# Antibody replacements against a Hint domain protein

The target was a Hedgehog/Intein (Hint) domain-containing protein from Alphaproteobacteria, possibly just one domain of it. The binder, an antibody Fv, covered a largely hydrophobic helical patch and its neighbouring loops.

Target sequence: MINSKTAIELQGIAALGGSLEVDGSRYTALELQGIAALLWPNAYLKVHNSASKTAMEMQDIASIKPGQVVFA

Starting Fv: VH: QVQLVQSGAEVKKPGSSVKVSCKASGYTFSDDSIHWVRQAPGQGLEWMGEIIPIFDLADYNQRFKGRVTITADESTSTAYMELSSLRSEDTAVYYCARVNITTLTAFEIWGQGTLVTVSS VL: DIVMTQTPLSLSVTPGQPASISCRSSQSVLDGGGINALHWYLQKPGQSPQLLIYEASRRASGVPDRFSGSGSGTDFTLKISRVEAEDVGVYYCMQLYTKPLTFGQGTKLEIK

Here is the predicted structure of the unmutated complex.
């Protein structure tokens, strides 16, 4: 699980087609939405420590690329 | 009125390089990936690579890796594709095409194409 | 690499008659949200390709409703309900699912 990169660095990885597993407690819901928005069709964002996010925040993140975000 | 305007046709000798430009008009490179696609005479379309100007990150079709370099100048909203060590089979029309990296997943906007002729 | 296979490679159609073009991918292009990263382009003689259908079935802006797309996963179809003279050109399918991006071989549509 990645915990040493900035949200902008993760956005670049997603935009190039990378899949990511991140510590959700290290990023805001808005930052996670920004990362999810750049995922290629074959890529996923897995958000660990998802208890750090409200249900509404999780819904907002998941709606960006439906079926490509996993909460754990 | 978003457009991609490419540089003019070129005639090159084998072994030389060519650099084709692709300028965005009517917007700036804020949310774009610029892709390069070529088409040899009478042939189909072949993807060469892309650049995401706001991240300054490029990626290439492995068939061209080592010979192709894709760059961008965000201040002028212009992307460039340079192909080196040209061969006669590199004779083609070279297209740039735009993808919005957050909202669209298809090449909706294409440049007009740049014919590169490689002949001895 | 995902191989995109179009059939037929050439099609000659009487004006007013329907046309159908098949595109098959060597692996699924369906994403986790149920969207197919499969797009159709028309390249008219002497022109750049232009987007016709995106995400397998959605018409691009300005595309007449006689064009339709269908299919999912690996098997896709472009249909023209009534071919017109302006529809002449080469039709390509393309996947934007994974790199390298790949196109079908093209289907040349002619009027007879």

All structures and binding changes here were computed predictions, not experimental observations. Numbering runs sequentially along each chain.

Initially, heavy-chain I52, F55, L57 and I101 covered target Q11, G12, A15, L16 and L38. The light chain mainly engaged target W40, P41, N42 and P66.

## Light-chain A to S at position 37 and Y to F at position 97

These replacements produced tighter predicted binding than the starting sequence and were kept. Both positions still touched target P41, with 97 also against N42, while heavy-chain T102 gained a backbone hydrogen bond to target K65. Neither replacement could be credited alone.

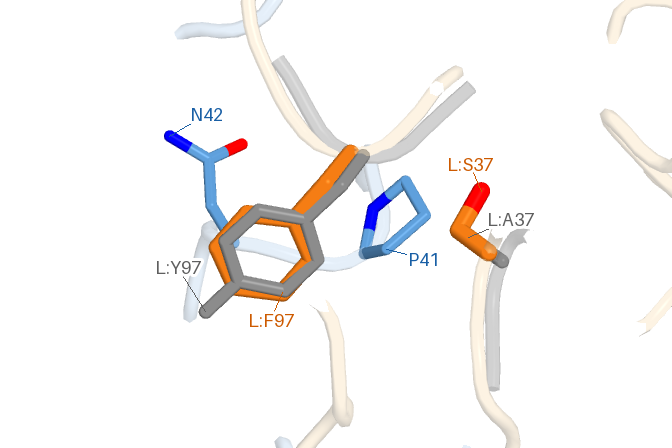
Light-chain A to S at 37 and Y to F at 97 beside target P41 and N42, with old side chains gray, new ones orange and target residues blue. Throughout, dashed lines are the polar contacts of just the one model drawn; a bond that most other predictions lack is treated as absent in the text.

## Light-chain D to S at position 31 and G to P at position 32

Modelled with the target, this variant seemed a stronger binder and became the parent sequence. Position 31 stayed against target P41. Proline settled onto target G67 and Q68, which glycine had only grazed, and heavy-chain F55 reached target I8. Proline may have stiffened the loop, though removing the neighbouring charge could also have helped.

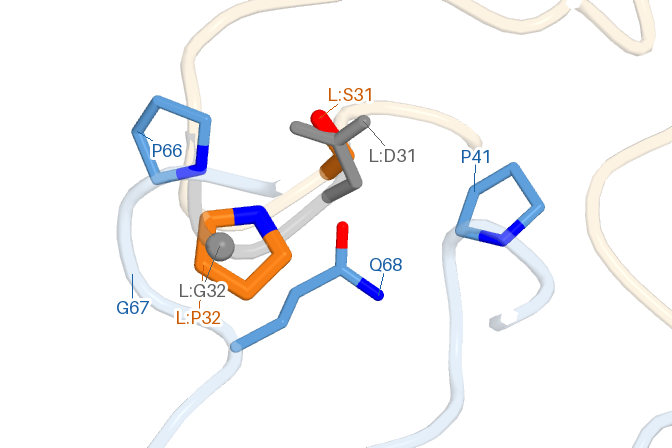
Light-chain D to S at 31 and G to P at 32, with target P41 and P66–Q68.

## Heavy-chain L to T at position 104 and light-chain K to M at position 99

In this variant, the predicted hold on the target was far weaker. Both original residues had rested against target W40, and the lysine had hydrogen-bonded to the target's L16 backbone, which methionine's side chain cannot do. No reliable pose emerged, leaving the cause uncertain.

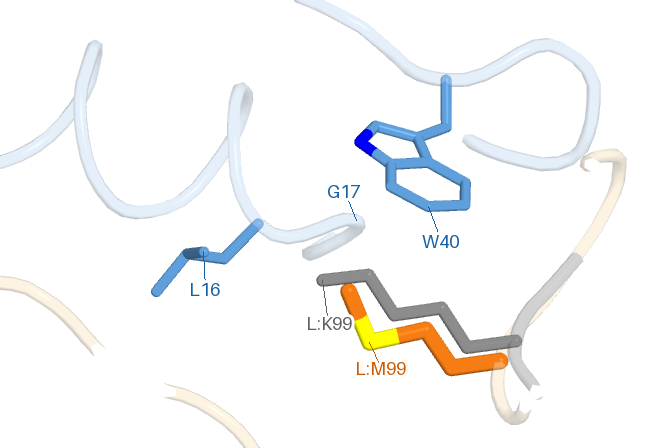
Light-chain K to M at 99, with target L16, G17 and W40.

## Light-chain T to Q at position 98

Glutamine gave roughly equivalent predicted binding and was not kept. Packing replaced a hydrogen bond to target N42, and heavy-chain F55 lost target I8, suggesting that neither lost contact was essential.

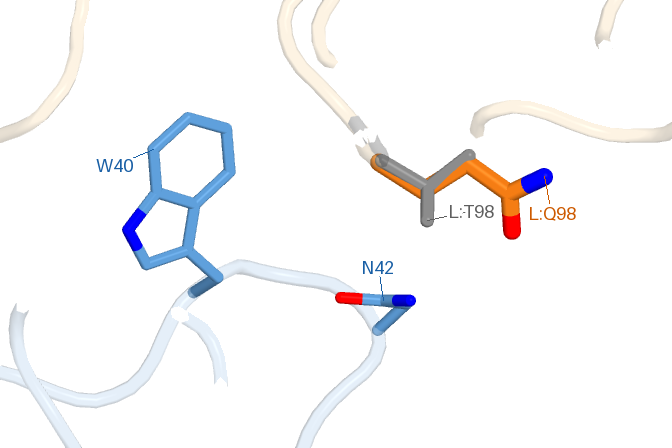
Light-chain T to Q at 98, with target W40 and N42.

## Heavy-chain I to D at position 52

The aspartate variant was modelled as a weaker binder. Isoleucine had covered target A15 and L16, whereas aspartate only brushed A15. A carboxylate probably suited this nonpolar surface poorly.

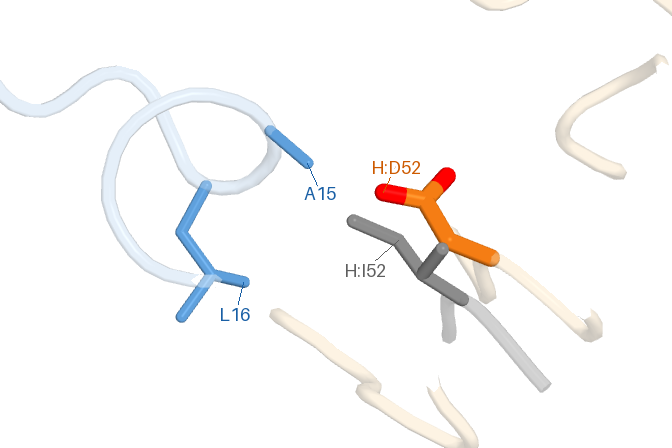
Heavy-chain I to D at 52, with target A15 and L16.

## Heavy-chain L to N at position 57 and light-chain P to L at position 32

With this pair, the computed grip was much weaker. Position 57 kept target L16 but traded packing on G12 for a hydrogen bond to its backbone. Position 32 kept target Q68, left G67 and bonded backbone to backbone with P41. Light-chain G33 lost its bond to target P66, so a shifted loop may have outweighed the new bonds.

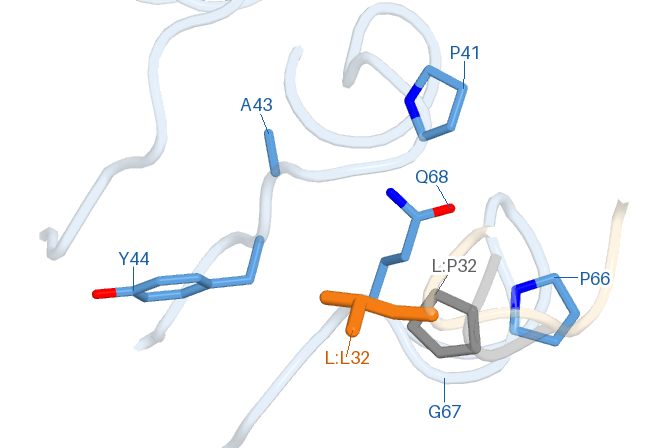
Light-chain P to L at 32, with target P41 and P66–Q68.

## Heavy-chain T to Y at position 102

Tyrosine produced tighter predicted binding than the parent sequence and was carried forward. Threonine had only skimmed target A37, L38 and K65. Tyrosine lay against the first two and made a backbone hydrogen bond to K65. Its ring probably covered hydrophobic surface that threonine could hardly reach.

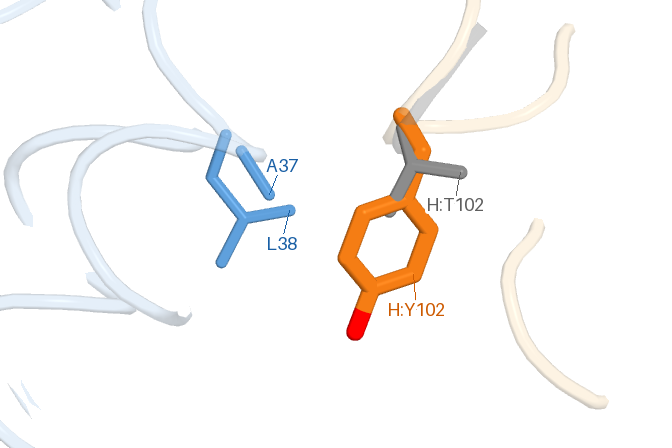
Heavy-chain T to Y at 102, with target A37 and L38.

## Heavy-chain Y to T at position 102 and light-chain F to Y at position 97

This double reversion seemed a weaker binder when modelled. Position 97 kept target P41 and N42, while threonine kept the K65 bond but lost the packing on A37 and L38. That pointed to the ring's packing as the likely benefit at 102.

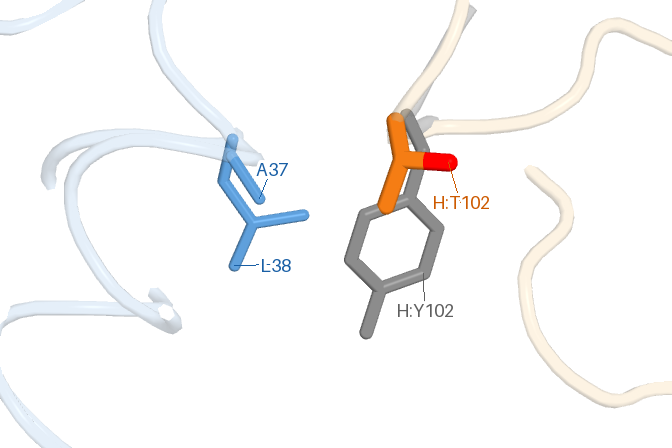
Heavy-chain Y to T at 102, with target A37 and L38.

## Heavy-chain I to W at position 101 and light-chain F to E at position 97

Here the expected hold was far weaker. Isoleucine had contacted target L38, and phenylalanine target P41 and N42, but the variant could not be placed reliably. Excess bulk and a charge beside the target's proline were both plausible causes.

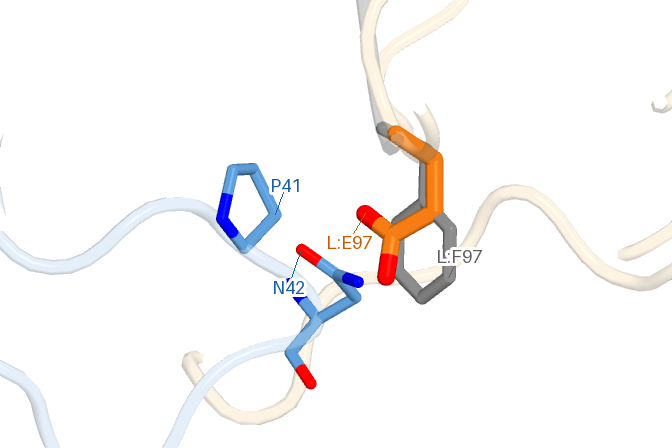
Light-chain F to E at 97, laid onto the parent's pose beside target P41 and N42.

## Heavy-chain L to D at position 57 and light-chain K to N at position 99

These replacements produced much looser predicted binding, with no dependable pose. Leucine had covered target G12 and L16, while lysine had linked the L16 backbone and W40. Shorter or more polar substitutes may have undermined both approaches to L16.

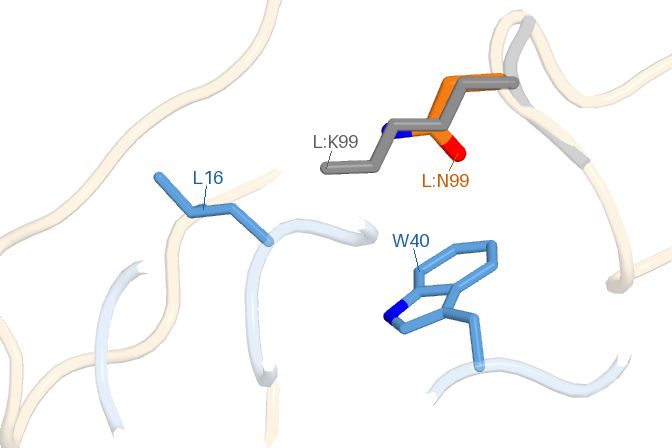
Light-chain K to N at 99, laid onto the parent's pose beside target L16 and W40.

## Heavy-chain I to V at position 52 and light-chain F to Y at position 97

The modelled variant seemed no different as a binder, so the parent sequence stayed. Valine lost target A15 and only grazed L16, while tyrosine kept P41 and N42. Unless the effects cancelled, either ring served at 97, and aspartate's earlier cost at 52 owed more to charge than to lost packing.

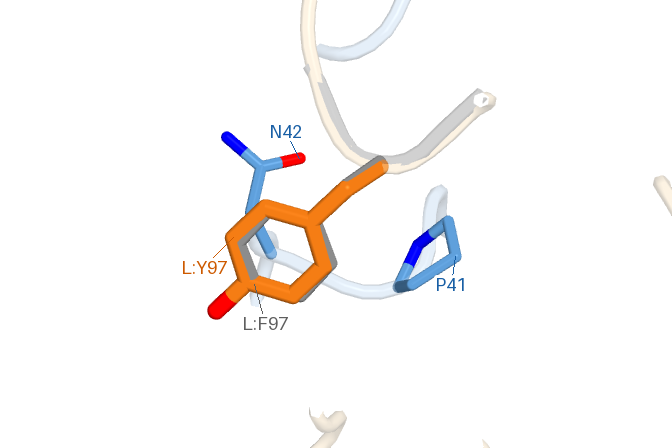
Light-chain F to Y at 97, with target P41 and N42.

## Heavy-chain A to G at position 106 and light-chain I to T at position 35

In this variant, the predicted hold was stronger, and both replacements were kept. Neither position touched the target consistently before or after, so the contacts did not explain the gain.

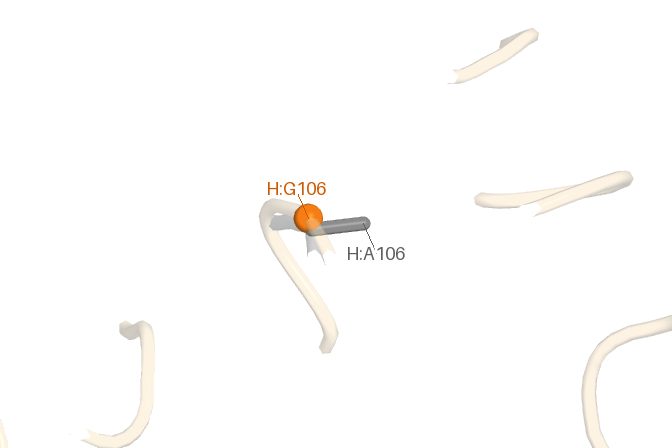
Heavy-chain A to G at 106, with no target residue near enough to draw.

## Light-chain T to I at position 98

Isoleucine left computed binding about the same and was not adopted. Like glutamine, it exchanged the hydrogen bond to target N42 for packing, again suggesting a tolerant position.

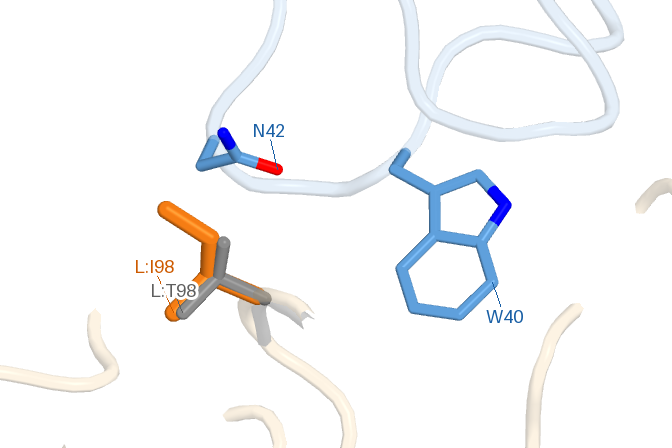
Light-chain T to I at 98, with target W40 and N42.

## Light-chain G to F at position 33 and F to I at position 97

This variant was modelled as a far weaker binder. Position 33 lost its backbone bond to target P66 and took over G67 and Q68 from light-chain P32, which moved to target N42. Position 97 left target P41 and added a backbone bond to N42, while light-chain T98 lost its own bond there. Bulk in place of glycine may have rearranged the loop, although that replacement was not isolated.

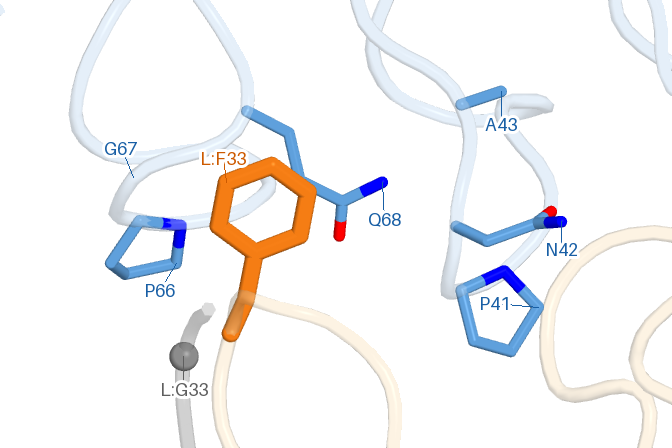
Light-chain G to F at 33, with target P41–A43 and P66–Q68.

## Heavy-chain L to W at position 104

With tryptophan, the predicted grip was much weaker. Leucine had rested on target W40 alone, whereas tryptophan also reached A15 and P41 and hydrogen-bonded to the L38 backbone. Light-chain S37 and F97 gained contacts too, though P32 lost target G67. The contacts did not explain so large a drop, but crowding was possible.

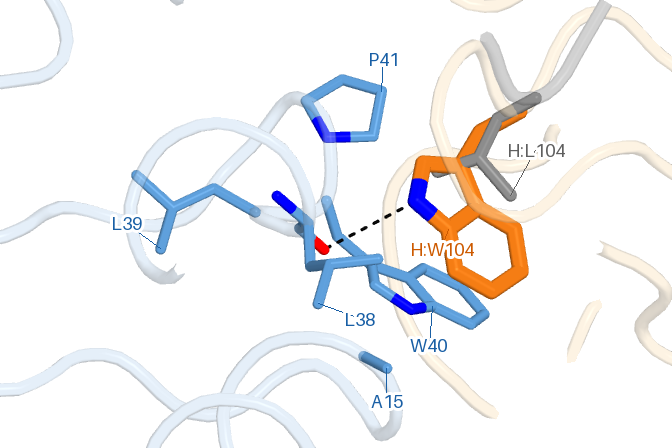
Heavy-chain L to W at 104, with target A15 and L38–P41.

## Heavy-chain F to Y at position 55 and D to F at position 59

This pair produced looser predicted binding than the parent sequence. Tyrosine gained a hydrogen bond to target Q11 and kept most of the ring's packing, but lost I8. Position 59 only brushed target L16 either way. Losing I8 had been tolerated before, so the cause remained unclear.

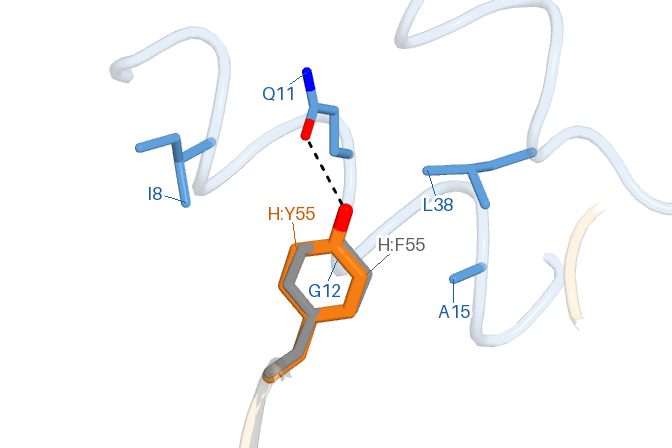
Heavy-chain F to Y at 55, with target I8, Q11, G12, A15 and L38.

## Light-chain P to H at position 32 and K to V at position 99

In the modelled complex, this variant seemed a far weaker binder. Histidine barely reached target G67 and Q68, where proline had sat. Valine kept target W40 but lost the L16 backbone bond. Either loss could have mattered, despite light-chain S37 regaining target P41.

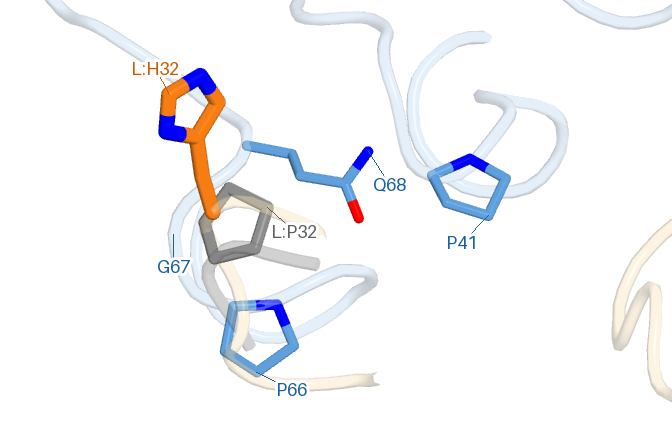
Light-chain P to H at 32, with target P41 and P66–Q68.

## The resulting design

The best design came from the variant with heavy-chain A to G at position 106 and light-chain I to T at position 35. It inherited heavy-chain Y102 and light-chain S31, P32, S37 and F97. Its predicted binding was far better than the start's, with a confidently modelled interface.

Final Fv: VH: QVQLVQSGAEVKKPGSSVKVSCKASGYTFSDDSIHWVRQAPGQGLEWMGEIIPIFDLADYNQRFKGRVTITADESTSTAYMELSSLRSEDTAVYYCARVNIYTLTGFEIWGQGTLVTVSS VL: DIVMTQTPLSLSVTPGQPASISCRSSQSVLSPGGTNSLHWYLQKPGQSPQLLIYEASRRASGVPDRFSGSGSGTDFTLKISRVEAEDVGVYYCMQLFTKPLTFGQGTKLEIK

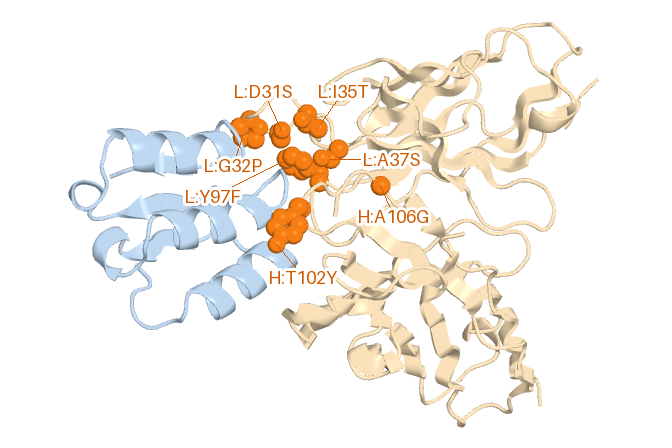
The final complex, with the target pale blue, the binder pale orange and side chains changed from the start as orange spheres.

## What the predictions favored

On the target's helices, the predictions favored hydrophobic heavy-chain residues: aliphatic side chains at 52 and 57 near target L16, F55 across Q11 to A15, and I101 against L38. The clearest single gain was heavy-chain Y102 over target A37 and L38.

Around target W40, they favored leucines at heavy-chain 104 and light-chain 96 and 101, though the latter two were never varied. Light-chain K99 bridged target W40 and the L16 backbone, and every variant lacking it fared far worse, always with a second replacement. Along the target's loops, the preferred light chain had an aromatic residue at 97 against target P41 and N42, and P32 with G33 beside target P66 to Q68. Light-chain 98 tolerated both glutamine and isoleucine.

The predictions argued against aspartate at heavy-chain 52 and tryptophan at heavy-chain 104. With less certainty, they disfavored polar residues at heavy-chain 57 and bulky ones at light-chain 32 and 33. Extra contacts or hydrogen bonds alone did not ensure tighter predicted binding.